Q: A tyrosine on a strand stands out in a mostly helical site on our target, a DUF2249 domain-containing protein from Pseudomonadota. The binder is an antibody Fv.

Target: MNAGTPHIHHIDVRGLEPPEPLERVLDALETLPASDHLCMLIEREPRPLYRILAHNGYGHSTTVLPDYQYEVRIWRRAPDA

Starting design: VH: QVQLQESGPGLVKPSETLSLTCTVSGFPVGMNLLHWVRQAPGKGLEWLGVIDYLGDTSYNTPFTSRLTISVDTSKNQFSLKLSSVTAADTAVYYCARLGYDRTPHWGQGTLVTVSS VL: EIVLTQSPDFQSVTPKEKVTITCRASQSLEKYLHWYQQKPDQSPKLLIKHISTLESGIPSRFSGSGSGTDFTLTINSLEAEDAATYYCQQIGGYPWTFGQGTKLEIK

Predicted structure:
Amino acid sequence: MNAGTPHIHHIDVRGLEPPEPLERVLDALETLPASDHLCMLIEREPRPLYRILAHNGYGHSTTVLPDYQYEVRIWRRAPDA
Amino acid sequence: QVQLQESGPGLVKPSETLSLTCTVSGFPVGMNLLHWVRQAPGKGLEWLGVIDYLGDTSYNTPFTSRLTISVDTSKNQFSLKLSSVTAADTAVYYCARLGYDRTPHWGQGTLVTVSS
Amino acid sequence: EIVLTQSPDFQSVTPKEKVTITCRASQSLEKYLHWYQQKPDQSPKLLIKHISTLESGIPSRFSGSGSGTDFTLTINSLEAEDAATYYCQQIGGYPWTFGQGTKLEIK
């Protein structure tokens, strides 16, 4: 059950100080099933994370929310053909 | 399951370069802090350096001119090169990953002897 | 660099006795201090993480305590298999540093 119905896992790292938000998201990704997505709520745009994700075959989508909040959705990209 | 395994020559001649590889499984090298530590026979533990998520390194001061740590993401490996070795570099070399709970996970260690 | 100084360097101990090993840091640490056990020809084995948290699978006779610059590893009732060298380690900053080690032997 994967391609048609991804399960979304949620983490909330608001109020945490660096490097803890990065550690939490990387910990969650280590155990994330390949078909599932991770959704993270954070109070600063996590620019360093985006390079790490791209380097390791993950995609992301960031939604800017009110009051300096961000919702980042992360998924495992299919390998290049 | 997380595993780290050091490999490389057990004997290196003085003035040459010591080269070791750590092969890892259970985690991707590109998403982890990766360390080298050594222990001379009968002595304590000595941290050598780290390579981070972005490929940036930090080396212990005595080694800054001789040490290179690098990552090969395609092989899920990271490496140590220590140039211009002497007998003082004889040690068991350990690779380690800093877990997300900020505890190190160690390899088995490999003895490297520097001798003519 | 944060220097860690252990005491004692060596101790010969009778089974069932309480053993205390201290680690003093040259500057205050928050929580990133660990204790390891190392037997000959083996890698260090994590015993206590973050000052006082017992690692999974480690017997409850081991405990850790301390704050600031003074930290203690305690073995409440020594077993023969506890003969080893013990190290404290800090990872609060680079370089990582280790205490010089405390060797325990069985009388």

How do they meet?

A: The structures and binding effects here all come from computation, not laboratory measurement. The three VH loops contact target residues between Leu22 and Glu30, and between Arg51 and that tyrosine, Tyr58. Binder residues carry a VH or VL label, and numbering runs sequentially along each chain.

Q: The first trial is VH p.Pro28Ser, at a CDR-H1 proline with no stable target contact. Do you think it pushes affinity up or down?

A: Predicted affinity goes up sharply, and this becomes the running best. The serine hydrogen-bonds to target Glu30 through both backbone and side chain. VH Met31 and Asn32 also engage that glutamate, while VH Arg97 loses its salt bridge to it. Serine probably helps by offering a backbone NH and a hydroxyl, both absent from proline.

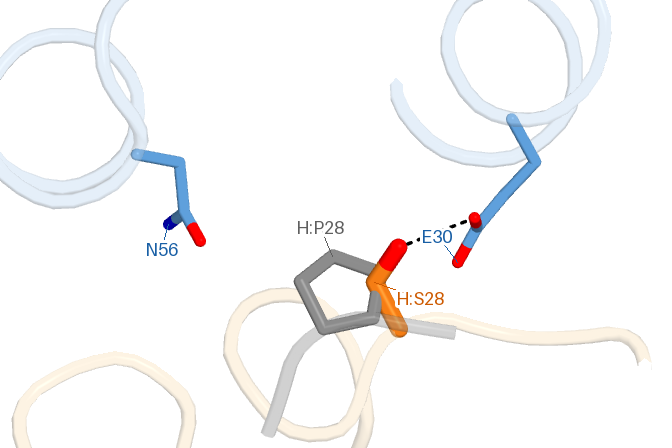
VH p.Pro28Ser near target Glu30 and Asn56, with the old side chain gray, the new one orange and target residues blue. The close-ups each come from a single predicted structure, whose polar contacts are dashed; some don't hold up in repeat predictions, and the text doesn't count them.

Q: In CDR-H2, VH Leu54 rests against target Arg51, Ile52 and His55. Does VH p.Leu54Asp gain or lose affinity compared with the running best?

A: It is predicted to lose a great deal. No reliable pose emerges, so the reason is an inference: a short, charged side chain may suit the nonpolar surface around target Ile52 poorly, even with an arginine nearby.

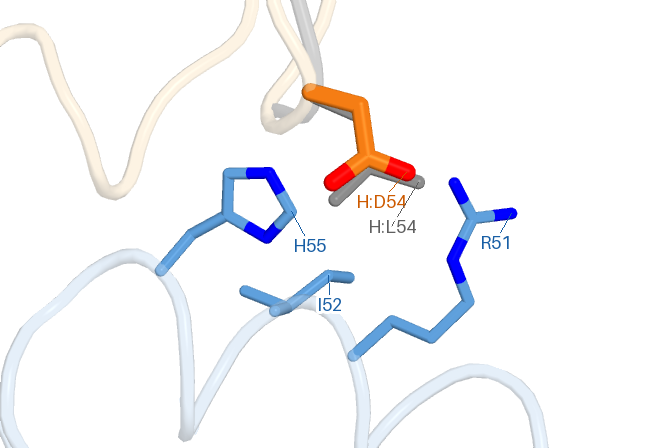
VH p.Leu54Asp laid onto the earlier pose, beside target Arg51, Ile52 and His55.

Q: VH Tyr100 in CDR-H3 lies against target Glu23, Leu26, Asp27 and Glu30, hydrogen-bonding to the last. Does VH p.Tyr100Arg bind less well than the running best?

A: Yes, far less well in the prediction. Arginine forms salt bridges with target Asp27 and Glu30, but VH Arg102 loses its packing against target Glu23. Matching charges apparently cannot replace the broad aromatic ring.

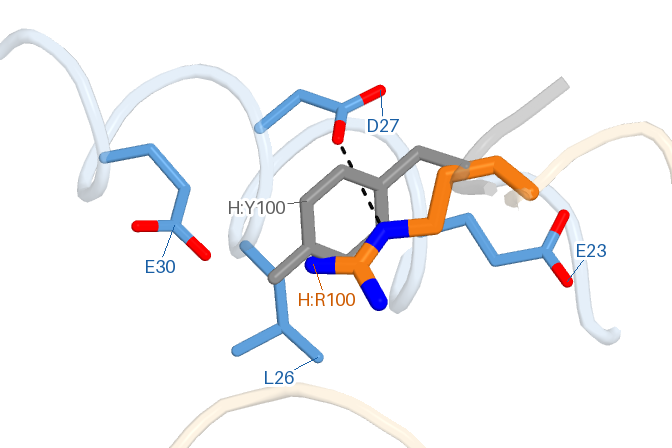
VH p.Tyr100Arg with target Glu23, Leu26, Asp27 and Glu30.

Q: VH p.Leu54Ser replaces the leucine touching target Arg51, Ile52 and His55 with a small, neutral residue. Is binding lost?

A: Yes, computed binding declines steeply, again without a dependable pose. Since serine is uncharged, the missing nonpolar bulk looks like the problem it shares with aspartate.

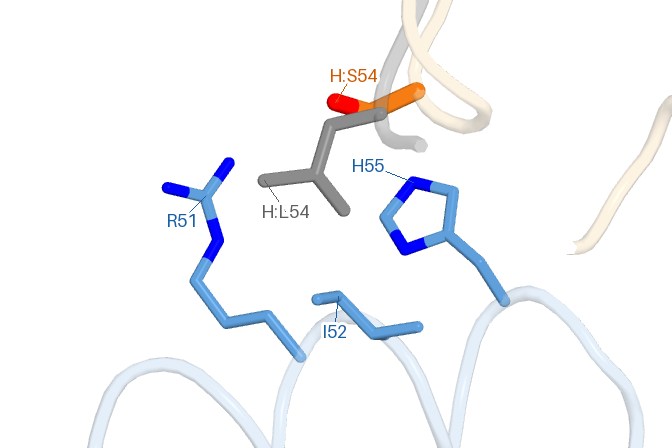
VH p.Leu54Ser laid onto the earlier pose, beside target Arg51, Ile52 and His55.

Q: VH Tyr53 in CDR-H2 sits against target Leu22, Leu26 and Ile52. Would you say VH p.Tyr53Phe moves affinity up or down?

A: Down, by a large predicted margin. Phenylalanine touches the same hydrophobic residues, so the contacts don't explain the drop. The hydroxyl seems to matter, though no partner for it is evident.

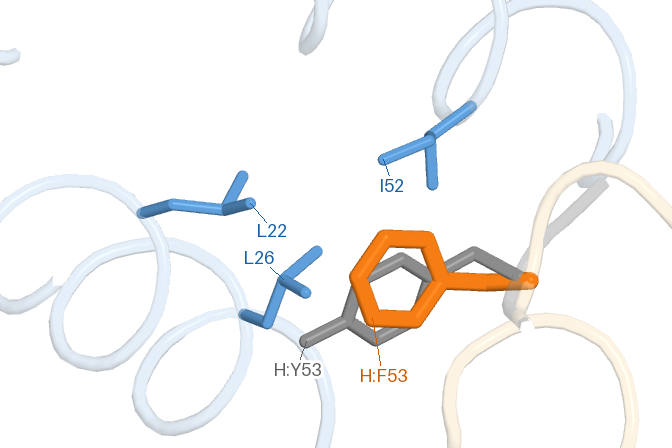
VH p.Tyr53Phe with target Leu22, Leu26 and Ile52.

Q: VH p.Leu54Gly removes the side chain that meets target Arg51, Ile52 and His55. Does the variant gain or lose affinity?

A: It loses heavily in the model. Glycine keeps no consistent contact, and the binder shifts position, suggesting that the leucine helps seat it.

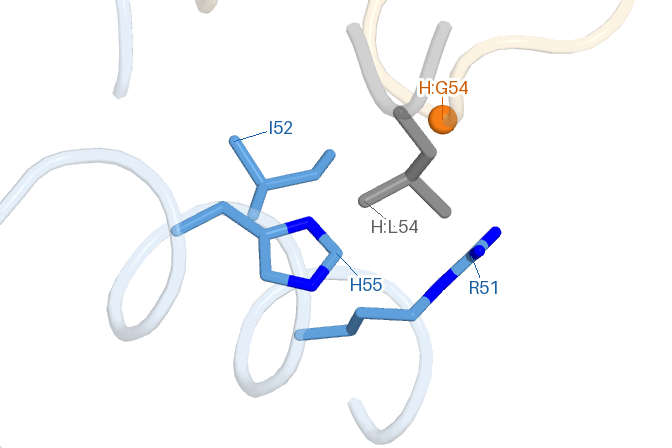
VH p.Leu54Gly with target Arg51, Ile52 and His55.

Q: VH p.Tyr53Glu puts an acid where the ring meets target Leu22, Leu26 and Ile52. Does it bind less well?

A: Yes, predicted binding is much weaker, and the pose is uncertain. Burying a carboxylate against those nonpolar side chains would probably be costly.

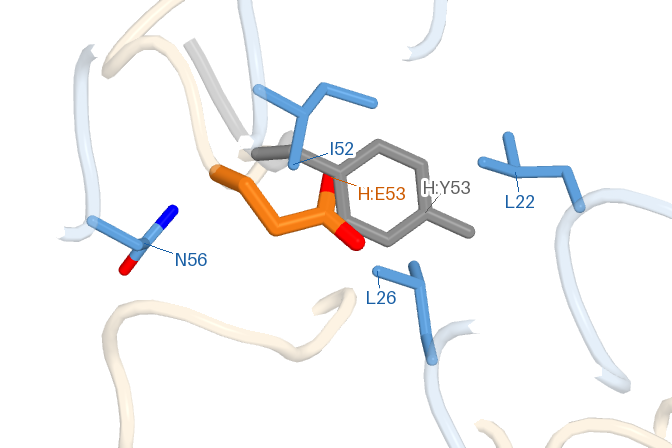
VH p.Tyr53Glu laid onto the earlier pose, beside target Leu22, Leu26, Ile52 and Asn56.

Q: VH Asp101 in CDR-H3 has no lasting contact with the target. Is binding lost with VH p.Asp101Tyr?

A: No, predicted binding improves, and the edit joins VH Ser28 in the running best. The tyrosine lies against target Pro19 and Glu20 and makes a backbone hydrogen bond to target Glu23. The pose shifts: VH Tyr100 reaches target Pro19, and VH Phe27 and Arg97 replace VH Ser28 and Met31 at target Glu30. Both the added packing and the removal of a negative charge near an acidic surface may help.

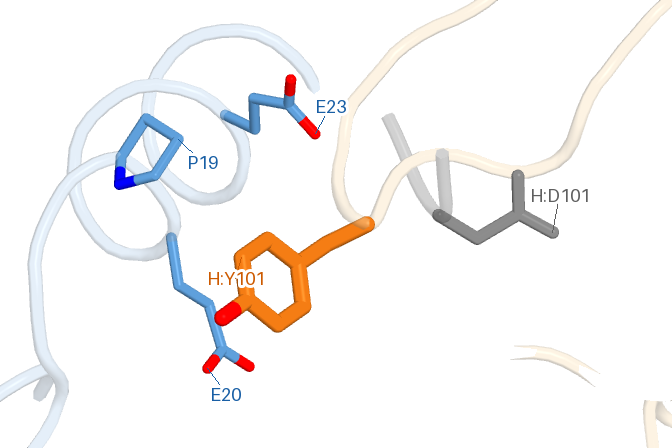
VH p.Asp101Tyr with target Pro19, Glu20 and Glu23.

Q: VH Tyr53 still covers target Leu22, Leu26 and Ile52. Does VH p.Tyr53Val push affinity up or down?

A: Down, according to the prediction. Valine keeps only target Ile52, and VH Phe27 and Arg102 lose some packing too. Though hydrophobic, valine is probably too short to span the patch.

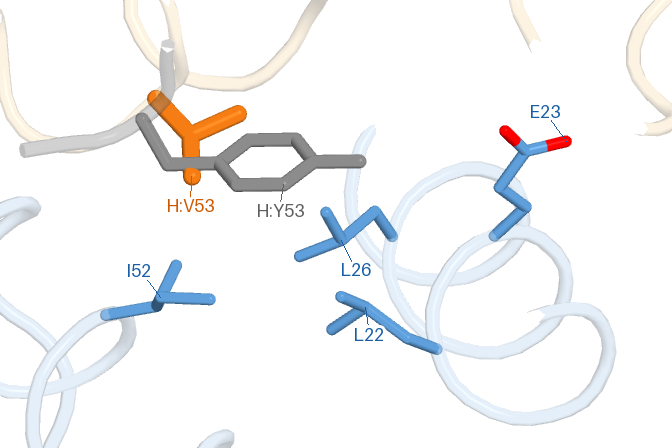
VH p.Tyr53Val with target Leu22, Glu23, Leu26 and Ile52.

Q: VH Met31 in CDR-H1 touches target Leu26, Leu29, Asn56 and Tyr58. Does VH p.Met31Leu gain or lose affinity?

A: It gains predicted affinity and is carried forward. Leucine itself touches just target Glu30 and Asn56, but VH Ser28 and Asn32 now hydrogen-bond to that glutamate as VH Phe27 and Arg97 let go. The branched side chain may let the loop settle into a better hydrogen-bonding arrangement.

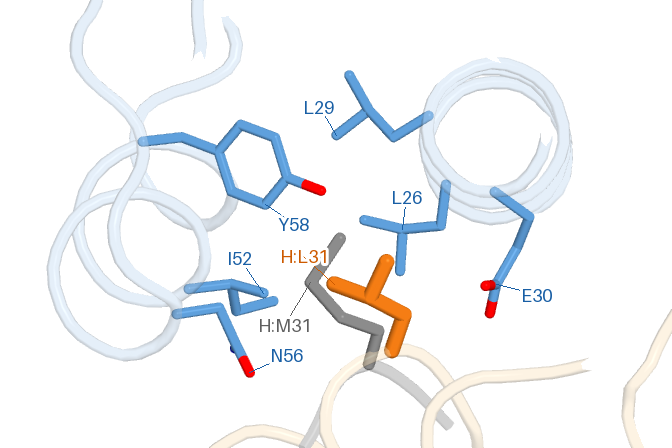
VH p.Met31Leu with target Leu26, Leu29, Glu30, Ile52, Asn56 and Tyr58.

Q: VH Asp56 in CDR-H2 makes no persistent target contact. Does VH p.Asp56Asn bind less well than the running best?

A: No, it is expected to bind about as well, and the running best stands. Asparagine also stays clear of the target, so the charge here probably matters little.

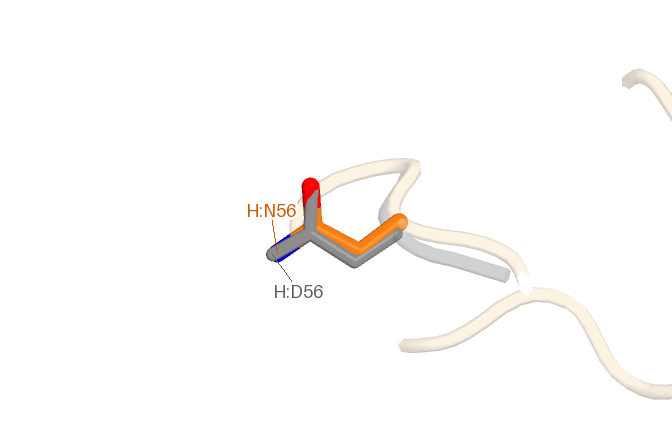
VH p.Asp56Asn, with no target residue close enough to draw.

Q: VH Tyr101 meets target Pro19 and Glu20, with a backbone hydrogen bond to target Glu23. Is binding lost with VH p.Tyr101Phe?

A: No, it's preserved in the model, though tyrosine stays in the running best. Phenylalanine keeps all those contacts, suggesting that the hydroxyl is dispensable here, unlike that of VH Tyr53.

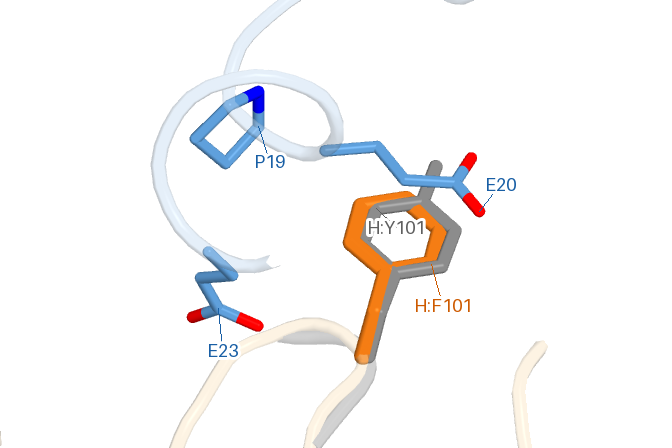
VH p.Tyr101Phe with target Pro19, Glu20 and Glu23.

Q: VH Phe27 in CDR-H1 now only grazes target Glu30. Which way does VH p.Phe27His move affinity?

A: Neither direction, the prediction suggests, so it isn't kept. Histidine presses against target Glu30 and hydrogen-bonds to it, but VH Ser28 loses its side-chain bond there. One bond may simply offset the other.

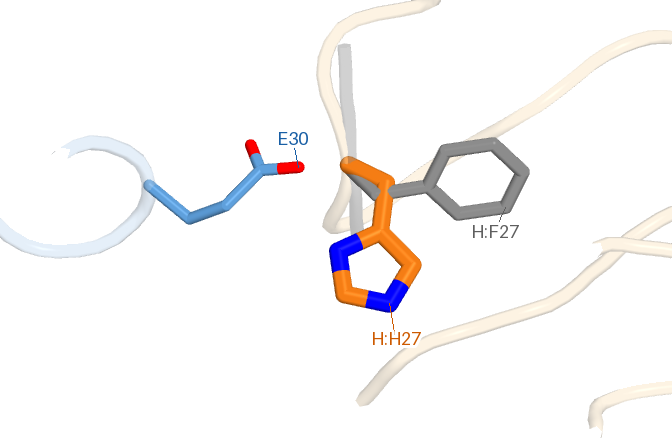
VH p.Phe27His with target Glu30.

Q: VH Arg102 in CDR-H3 touches target Glu23 and Asp27, with a backbone hydrogen bond to the first and a salt bridge to the second. Does VH p.Arg102Lys gain or lose affinity?

A: Neither; computed affinity is about the same, and arginine stays. Lysine retains the packing and backbone bond without the salt bridge, which therefore seems to contribute little.

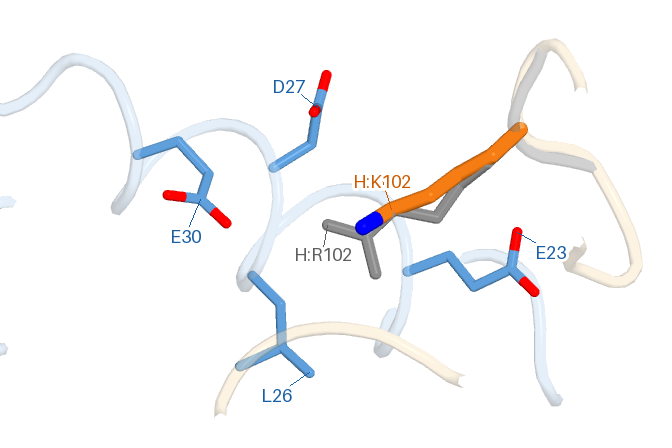
VH p.Arg102Lys with target Glu23, Leu26, Asp27 and Glu30.

Q: VH Leu31 leans on target Glu30 and Asn56. Does VH p.Leu31Asn bind less well than the running best?

A: Yes, less well, as modelled. Asparagine touches target Leu26 and hydrogen-bonds to target Tyr58, but VH Ser28 and Asn32 lose their bonds to target Glu30. New salt bridges to that glutamate from VH Arg97 and Arg102 apparently don't compensate. This fits the idea that leucine supports the loop's hydrogen bonding.

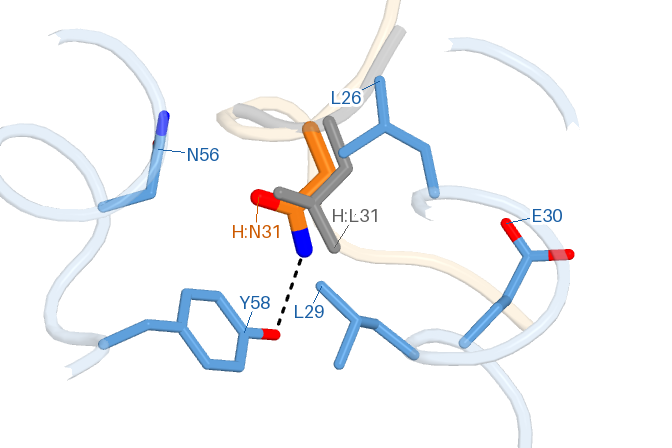
VH p.Leu31Asn with target Leu26, Leu29, Glu30, Asn56 and Tyr58.

Q: VH p.Leu54Ile changes the branching of the side chain against target Arg51, Ile52 and His55. Is binding lost?

A: No, predicted binding holds, leaving the running best unchanged. Isoleucine reaches the same residues. Set beside aspartate, serine and glycine, it suggests that nonpolar bulk counts for more than exact shape.

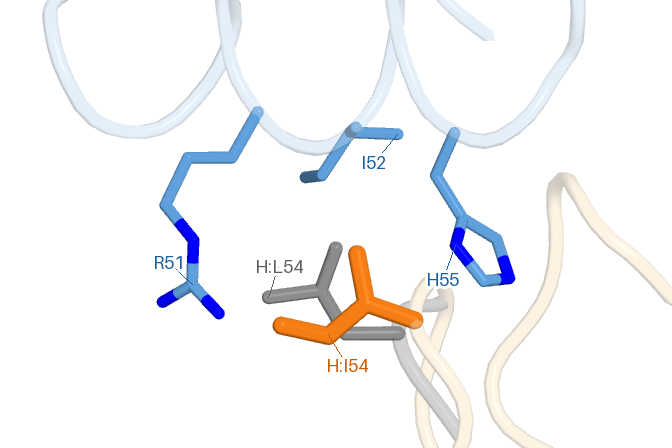
VH p.Leu54Ile with target Arg51, Ile52 and His55.

Q: VH p.Arg102Asn replaces the arginine contacting target Glu23 and Asp27 with a shorter, neutral residue. Does affinity go up or down?

A: Neither, it seems from the prediction, and the edit isn't adopted. Asparagine keeps only the backbone hydrogen bond to target Glu23, while VH Arg97 picks up a salt bridge to target Asp27. The backbone may be what matters here, or the other arginine may compensate.

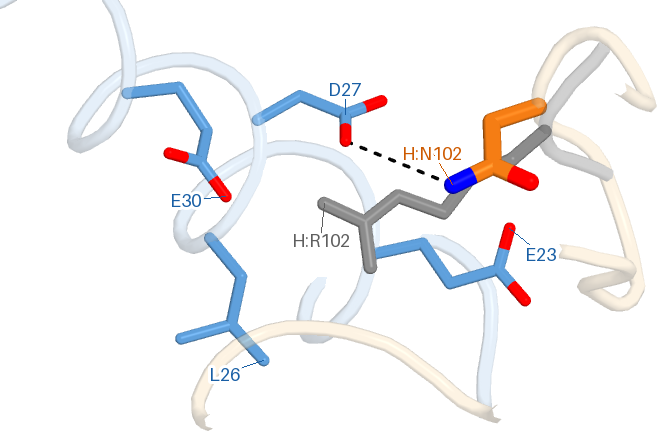
VH p.Arg102Asn with target Glu23, Leu26, Asp27 and Glu30.

Q: Which design is best overall?

A: The one combining VH p.Pro28Ser, p.Met31Leu and p.Asp101Tyr, with VL unchanged. It is predicted to bind far better than the start, with a confidently modelled interface.

Final design: VH: QVQLQESGPGLVKPSETLSLTCTVSGFSVGLNLLHWVRQAPGKGLEWLGVIDYLGDTSYNTPFTSRLTISVDTSKNQFSLKLSSVTAADTAVYYCARLGYYRTPHWGQGTLVTVSS VL: EIVLTQSPDFQSVTPKEKVTITCRASQSLEKYLHWYQQKPDQSPKLLIKHISTLESGIPSRFSGSGSGTDFTLTINSLEAEDAATYYCQQIGGYPWTFGQGTKLEIK

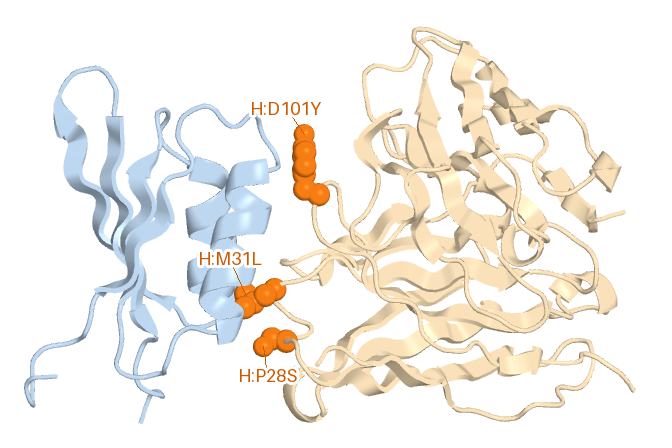
The whole final complex, with the target pale blue, the binder pale orange and side chains that differ from the start as orange spheres.

Q: What does this target want from a binder?

A: In CDR-H1, the predictions favor VH Ser28 and Asn32 hydrogen-bonding to target Glu30, with VH Leu31 alongside and a backbone bond between VH Gly30 and target Asn56. In CDR-H2, they favor tyrosine at VH position 53, over target Leu22, Leu26 and Ile52, and leucine or isoleucine at VH 54. In CDR-H3, they favor VH Tyr100 and an aromatic ring at VH 101 near target Pro19, with backbone bonds from VH 100 to 102 holding target Glu23. VH positions 27, 56 and 102 tolerate the replacements tried.

The predictions argue against small or polar residues at VH 54, asparagine at VH 31, and even phenylalanine at VH 53. They also discourage trading the ring at VH 100 for a positive charge, however inviting the target's acidic helix looks.